Designing a minibinder against the UPF0179 protein DRJ38_02500

The site on UPF0179 protein DRJ38_02500, from a Thermoprotei archaeon, mixes nonpolar side chains with charges of both signs, spread over strands, loops and helices. A binder has to cover the greasy parts without stranding polar groups that would otherwise bond to water. All structures and binding changes here come from computer prediction, with nothing measured at the bench.

Target sequence: MAKQKSYESTHPLNRDSENLMKPGKKITLIPLVQARKGEKFIARISLTCRSCPNYSFCAQQLRPGFTYEVKRVRDVKHFCPAAKSYMVIAEVQELPLKIAVLKKYAVEGAIINFPKLQCKRKCSNKIFCLPEGIKSEEKVKILKILPQSLRCPLGYDLAFVLVQPLS

Starting binder: QTLKEQAADLMAMAYGSAAHIYHNSGRITPYARRQVMKLVYEGERLAKKSGLKSAEFDYEARETRRLLRLMN

Here is the predicted structure of the unmutated complex.
Amino acid sequence: MAKQKSYESTHPLNRDSENLMKPGKKITLIPLVQARKGEKFIARISLTCRSCPNYSFCAQQLRPGFTYEVKRVRDVKHFCPAAKSYMVIAEVQELPLKIAVLKKYAVEGAIINFPKLQCKRKCSNKIFCLPEGIKSEEKVKILKILPQSLRCPLGYDLAFVLVQPLS
Amino acid sequence: QTLKEQAADLMAMAYGSAAHIYHNSGRITPYARRQVMKLVYEGERLAKKSGLKSAEFDYEARETRRLLRLMN
Repeated sequence: MAKQKSYESTHPLNRDSENLMKPGKKITLIPLVQARKGEKFIARISLTCRSCPNYSFCAQQLRPGFTYEVKRVRDVKHFCPAAKSYMVIAEVQELPLKIAVLKKYAVEGAIINFPKLQCKRKCSNKIFCLPEGIKSEEKVKILKILPQSLRCPLGYDLAFVLVQPLS
Repeated sequence: QTLKEQAADLMAMAYGSAAHIYHNSGRITPYARRQVMKLVYEGERLAKKSGLKSAEFDYEARETRRLLRLMN
């Protein structure tokens, strides 16, 4: 968890301060059937939102492949003609993602520029090596090195890590 | 608002919600699944009570269930 300002080095974190400063806090539109604090969903490329002028601002860009947790539901409703239902504004938290990186980058607590591999091989680990929702050289924080082993057919020395993009 | 209109609205909302979740997430939680099915069941109850006959209603009921199955 990122800490800020000198006062916070010894002060217990409170929920409001921590929430405001957390990376991955976003605002989006969700259908009423998901409008519950604690509800989770995986984001995909939203072709519907991209093609609908009424939802241009609902596209605070969620990262494809990431899971989001509803933290707060606001009272503002918008009718969505494509979904034929009301949507509500929700504050969501981006949850960390499991990815694979070269072991030399797998340092717990480190912030790295994500070094996306130039791999064209069909591989069962591709979704971890080439995550759709993280651009090359994007800053991510390594939160944890995961114990699962990973074998790369091309010989890359990889580790599974849990990361949080900083933007 | 008539019972027929209420039934049609509930089913349209069920279908729209299921379709939105399917295309934008591909997975559904047990909570959201229950909320969608509540709309389906209430829509079907009102359709039966009111005598609604609608190809659109029938399509939406079938597709809502199909989309939910695809997310199992």

The binder is a helical protein of 72 residues. At the outset, its first helix lies against target P31, V33, Q34, S85 and M87 and hydrogen bonds to the backbone of target I42 and R44. The loop that follows reaches target E39, and the second helix meets target V33 and R36. This design is the current lead, on which each candidate is built until one surpasses it.

The first candidate changes N to D at position 24 and R to Q at position 27. It is expected to be a much weaker binder. In the lead, binder N24 makes a backbone-to-backbone hydrogen bond with target R44 from the end of the first helix, and loop residue R27 rests on target I42. The candidate has no reliable placement on the target, so its contacts cannot tell us which replacement does the damage.

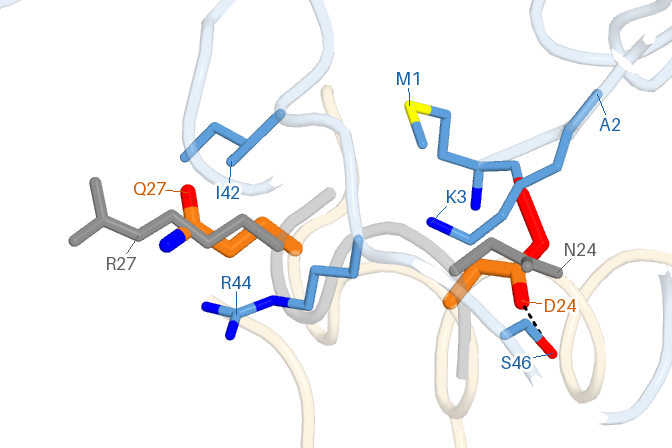
N to D at position 24 and R to Q at position 27 near target I42, R44 and S46, with old side chains gray, new ones orange and target residues blue. Here and below, any dashes link polar atoms that lie close in one sampled model; a bond that most other predictions lack is treated as absent in the text.

Changing N to R at position 24, on its own, is predicted to impair binding severely. The binder again finds no dependable pose. Arginine can in principle make the same backbone bond to target R44, so the difficulty may lie in accommodating a long, charged side chain in this particular design.

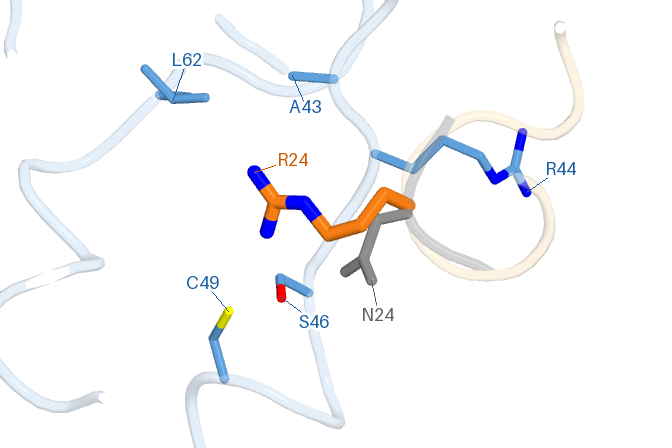
N to R at position 24, laid onto the earlier design's pose, near target A43, R44 and S46.

With M to A at position 13 and Y to Q at position 31, the modelled interaction gets weaker. Binder M13, in the first helix, lies against target S85, whereas alanine only grazes target K84 and S85. In the second helix, Q31 still leans on target R36 but lacks the flat ring that suits an arginine neighbor. Either loss could be responsible.

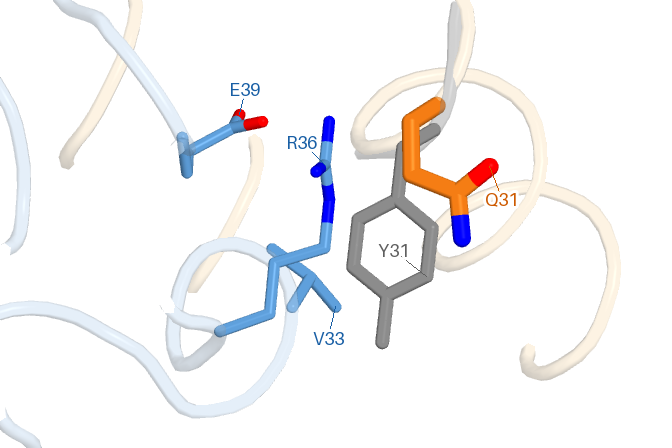
Y to Q at position 31, with target V33, R36 and E39.

Next come T to I at position 29 and L to I at position 39. The modelled interaction gets far weaker, and no convincing complex forms. Binder T29, in the loop, had hydrogen bonded to target E39, which an isoleucine side chain cannot do. That is a plausible cause, since binder L39 only brushes target V33, though a branched residue there might also unsettle the second helix.

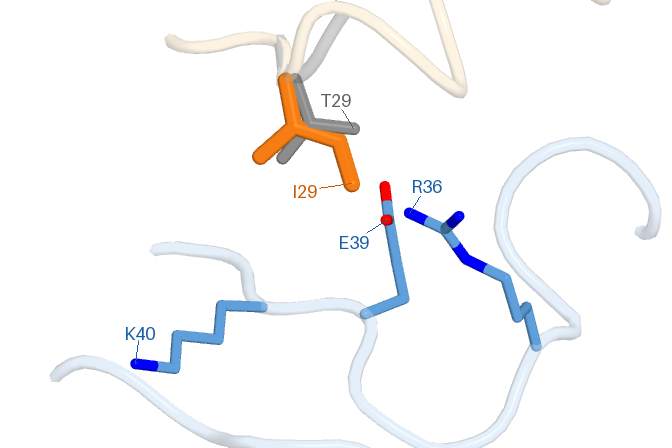
T to I at position 29, laid onto the earlier design's pose, near target R36, E39 and K40.

Replacing S with M at position 25 and A with I at position 32 is predicted to impair binding sharply. Binder S25 had hydrogen bonded to the backbone of target I42, while A32, in the second helix, sat just within reach of target V33, Q34 and E39. The pose is now uncertain. Both replacements add bulk where space may be short, and one removes a hydroxyl.

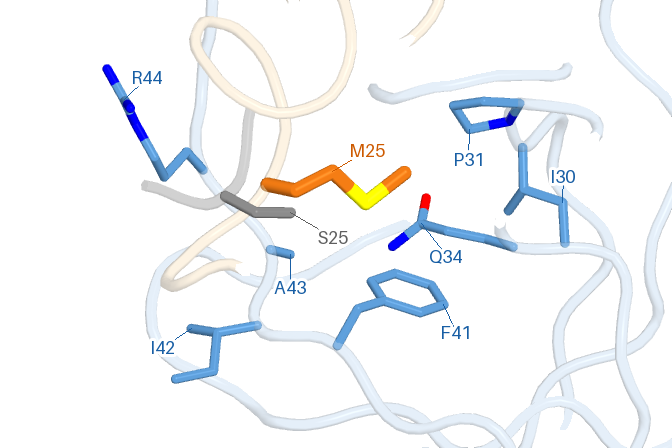
S to M at position 25, with target Q34, F41, I42 and R44.

The candidate with M to T at position 13 and A to R at position 19 is expected to be a stronger binder. Binder T13 keeps only a faint contact with target S85. A19, in the first helix, had no consistent partner, but arginine is long enough to hydrogen bond to the backbone of target A82. That bond is the likelier source of the gain, although the two are not tested separately. Both carry forward in the new lead.

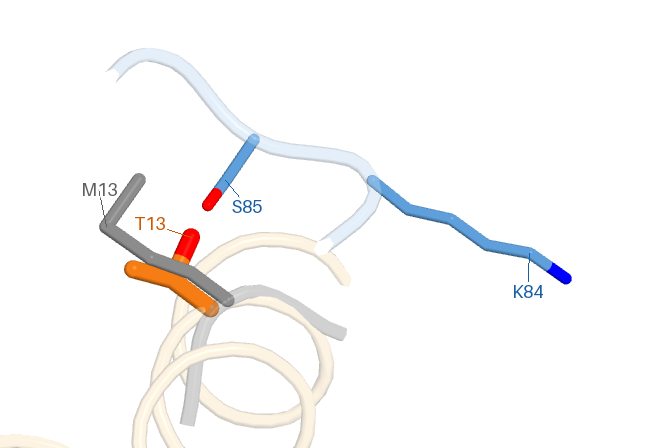
M to T at position 13, with target K84 and S85.

S to D at position 17, together with L to E at position 39, gives a weaker modelled interaction. Binder D17, in the first helix, keeps the serine's contact with target V33 and adds a hydrogen bond to target S85. Binder Y22 gains a backbone bond to target R44, and position 39 still just skims target V33. The added bonds do not explain the decline, but placing two acids near a nonpolar valine may be costly.

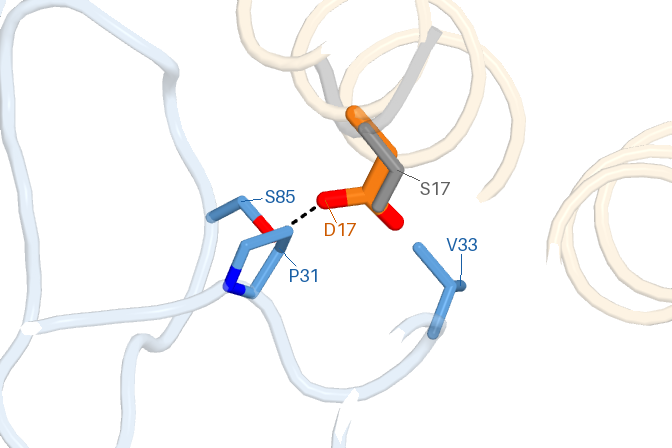
S to D at position 17, with target P31, V33 and S85.

Changing H to S at position 23 is predicted to impair binding. Both side chains, near the end of the first helix, make only marginal contact with target R44 and S46. The contacts offer no explanation here.

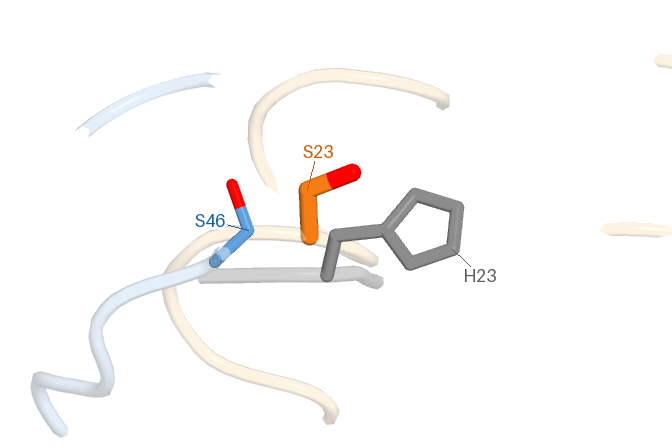
H to S at position 23, beside target S46.

R to L at position 19 and N to A at position 24 yield what is expected to be a far weaker binder. Leucine loses the bond to target A82 and finds no regular partner. Alanine loses the backbone pairing with target R44 and only skirts target I42, A43 and R44, which suggests that the end of the helix has shifted. Binder S25 now presses on target I42, but this apparently cannot make up for the lost polar anchors.

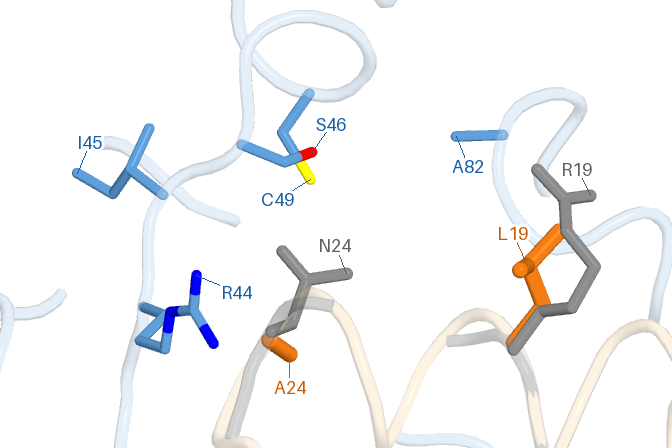
N to A at position 24 and R to L at position 19, with target R44, S46 and A82.

When S goes to N at position 17 and L to M at position 39, the modelled interaction weakens. Binder N17 lies against target P31 and V33 and hydrogen bonds to target S85 and the backbone of target L32 and V33. M39 stays at the fringe of target V33. Elsewhere, binder Y22 gains a backbone bond to target R44, and binder A32 settles against target V33. The richer contacts leave the result unexplained, a reminder that extra hydrogen bonds need not improve predicted binding.

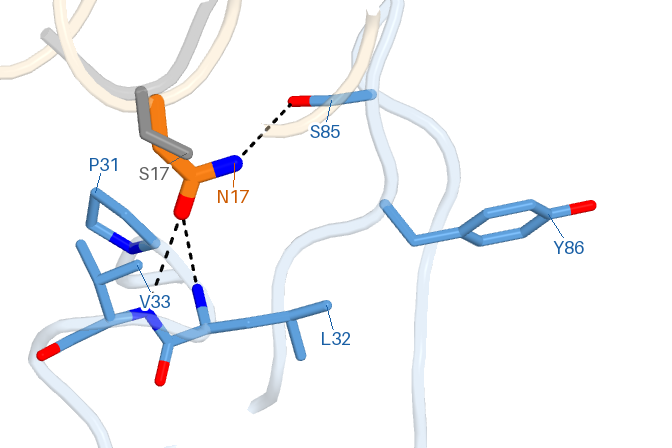
S to N at position 17, with target P31, L32, V33 and S85.

The pairing of S to W at position 17 with G to D at position 26 is predicted to impair binding greatly. No trustworthy pose remains. Tryptophan may be too large for the serine's place against target V33. Binder G26 hardly contacts target R44, but it begins the loop, where glycine's flexibility may be needed for the turn.

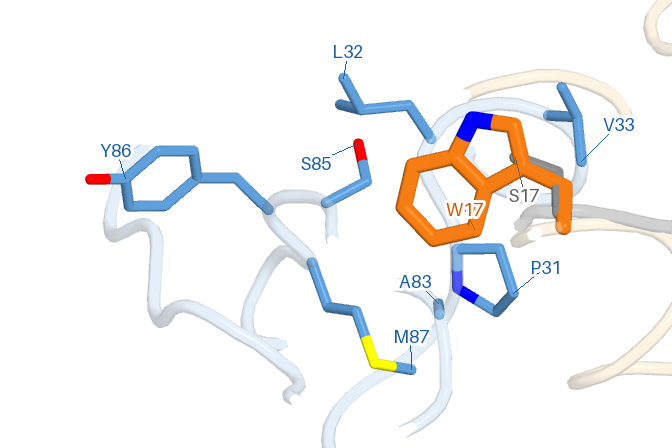
S to W at position 17, with target P31, V33, S85 and M87.

With H to F at position 20 as the only replacement, the modelled interaction gets stronger. The histidine, in the first helix, rested on target P31 and M87. Phenylalanine keeps those contacts and extends to target C80, A82 and A83, while binder N24 gains a hydrogen bond to target S46. These neighbors of the ring are largely nonpolar, so an all-carbon ring probably suits them better than one with nitrogens to satisfy. F20 joins the current lead.

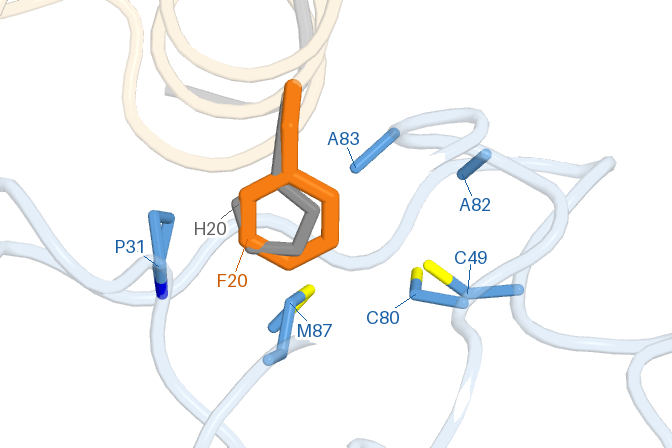
H to F at position 20, with target P31, C80, A82, A83 and M87.

A candidate carrying F to D at position 20 and Y to N at position 31 is expected to be a much weaker binder. It cannot be placed with confidence. Aspartate would bring a charge into the nonpolar patch around target P31 and M87, and asparagine removes the ring that lay on target R36. Both could contribute.

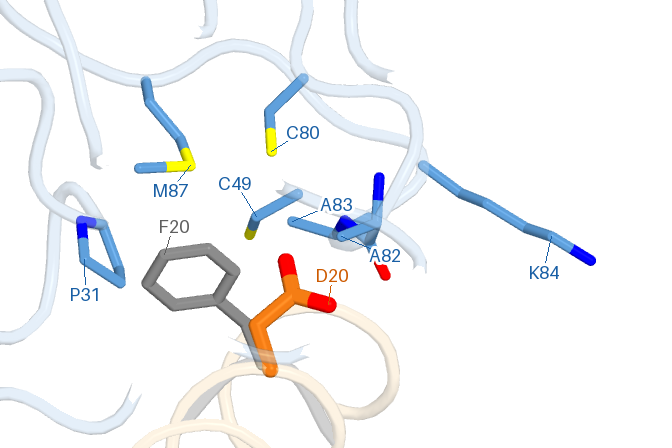
F to D at position 20, laid onto the earlier design's pose, near target P31, A83 and M87.

N to R at position 24, now combined with E to Y at position 60, is predicted to improve binding. Binder R24 gives up the asparagine's bonds to target S46 but keeps the backbone pairing with target R44, lies along target F41 and hydrogen bonds to target Q34. In the third helix, E60 had no steady partner, whereas Y60 hydrogen bonds to target K84. The same arginine was predicted to be very harmful in the starting design, so its effect may depend on Y60 or on the replacements adopted since. Neither change can take sole credit, and both enter the current lead.

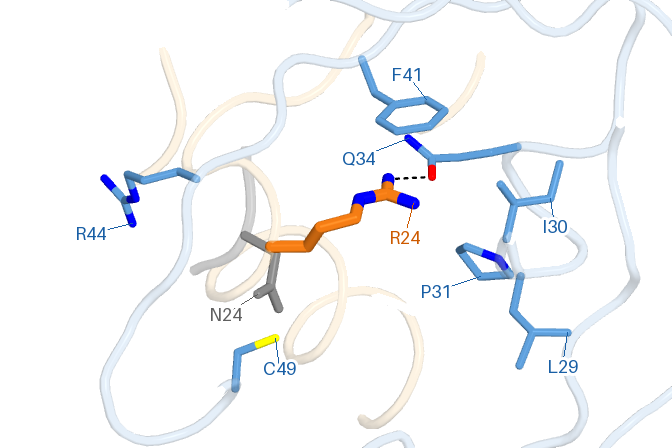
N to R at position 24, with target Q34, F41 and R44.

F to Y at position 20, with L to A at position 39, makes the modelled interaction far weaker. In the current lead, binder F20 sits on target P31, A83 and M87. Tyrosine keeps these and reaches target C80, but may bury its hydroxyl without a partner. A39 loses its slight touch on target V33 and might support the binder's fold less well. Binder R24 also gains a bond to target T28, and binder R34 comes close to the like charge of target R36.

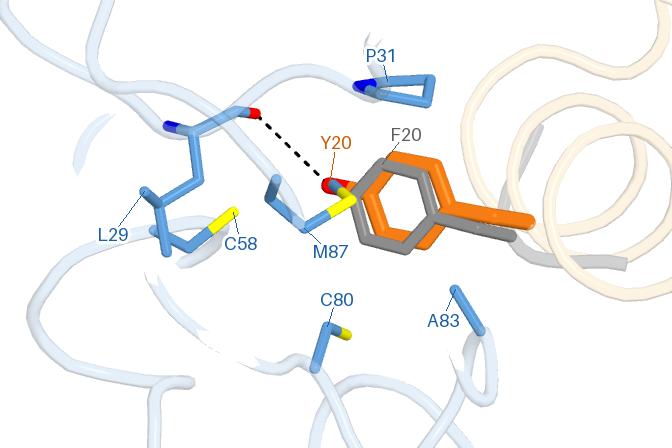
F to Y at position 20, with target P31, C80, A83 and M87.

Changing only Y to R at position 31 is predicted to impair binding heavily. Like the tyrosine, binder R31 lies against target R36, but now two positive charges meet. It gains a salt bridge with target E39 and a hydrogen bond to the backbone of target V33, and binder H23 gains backbone bonding to target S46. Meanwhile binder T29 no longer nestles against target E39. Repulsion and the loss of the ring plausibly outweigh the new bonds.

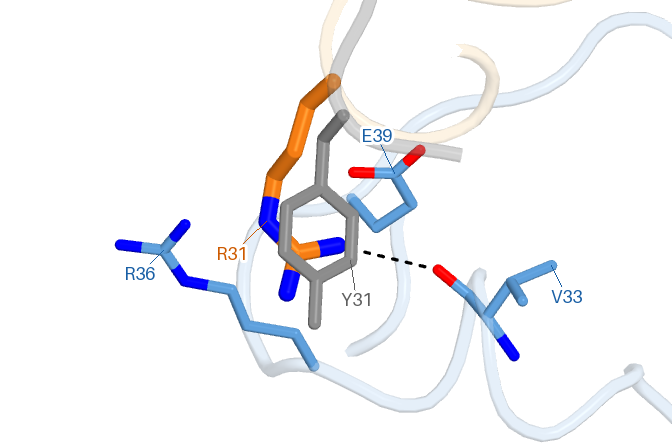
Y to R at position 31, with target V33, R36 and E39.

G to V at position 16 and S to H at position 25 give a design expected to be a far weaker binder, with no settled pose. Binder G16, in the first helix, just touches target A83 and may leave no room for valine. Binder S25 both rests on target I42 and bonds to its backbone, a close fit that histidine, like methionine earlier, may be too large to reproduce.

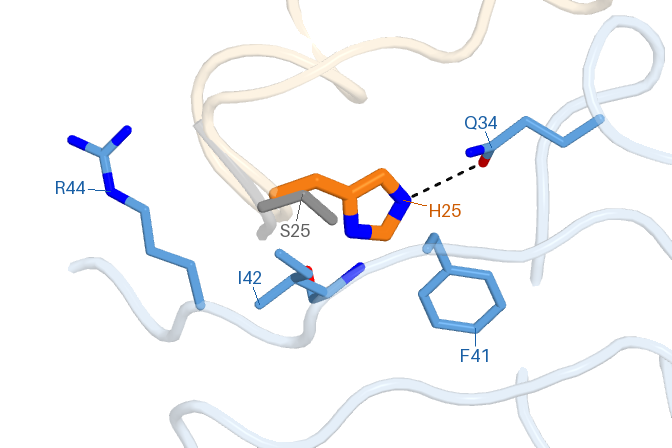
S to H at position 25, with target Q34, F41, I42 and R44.

With G to S at position 26 and L to Y at position 39, the modelled interaction gets much weaker. Position 26 remains in glancing contact with target R44. Binder Y39 meets target V33 more fully than leucine did, and binder T13 closes up on target S85. These contacts do not account for the drop, which may instead reflect strain in the binder's loop or second helix.

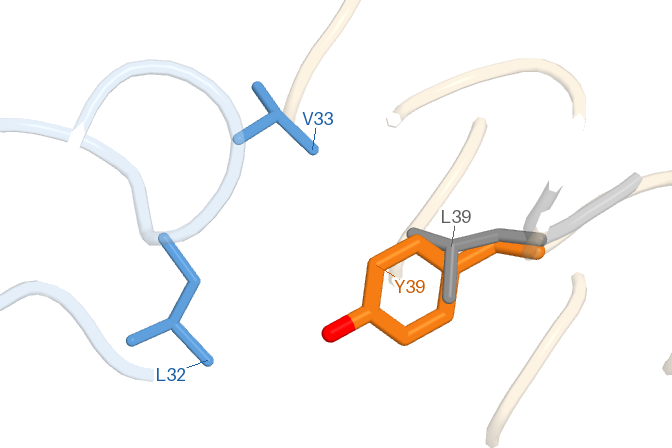
L to Y at position 39, with target L32 and V33.

The best design overall carries M to T at position 13, A to R at position 19, H to F at position 20, N to R at position 24 and E to Y at position 60. It is expected to be a far stronger binder than the start, and its interface is predicted with confidence.

Final binder: QTLKEQAADLMATAYGSARFIYHRSGRITPYARRQVMKLVYEGERLAKKSGLKSAEFDYYARETRRLLRLMN

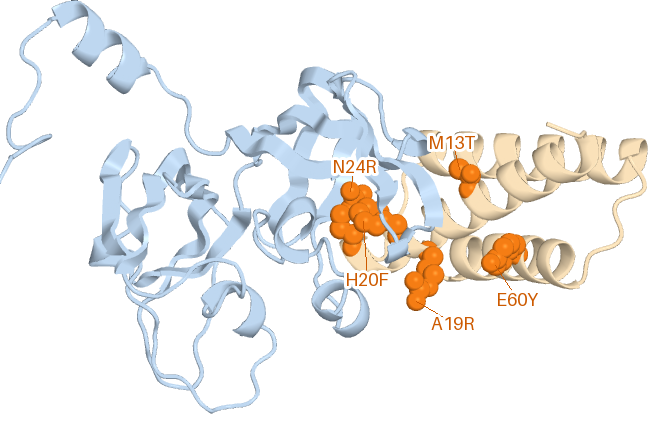
The final complex, with the target pale blue, the binder pale orange and side chains that differ from the start as orange spheres.

For this target, the predictions favor a nonpolar center ringed by polar anchors. The clearest preference is phenylalanine at binder position 20, against target P31, A83 and M87. Beside it, binder I21 covers target P31 and Q34, and binder S17, Q35 and V36 surround target V33. Long side chains supply anchors: binder R19 to the backbone of target A82, R24 to target Q34 and F41, and Y60 to target K84. Each arrived with a second replacement, and R24 is favored only in the later design, where its backbone still pairs with target R44.

The predictions also favor keeping small hydroxyl residues at binder positions 25 and 29, for the backbone of target I42 and for target E39, along with histidine at 23 and an uncharged aromatic ring at 31, next to target R36. Positive charge at 31 is best avoided. On the less certain evidence of paired replacements, so are polar groups at 20, larger side chains at 16, 17, 25 and 32, and the loss of G26 or L39.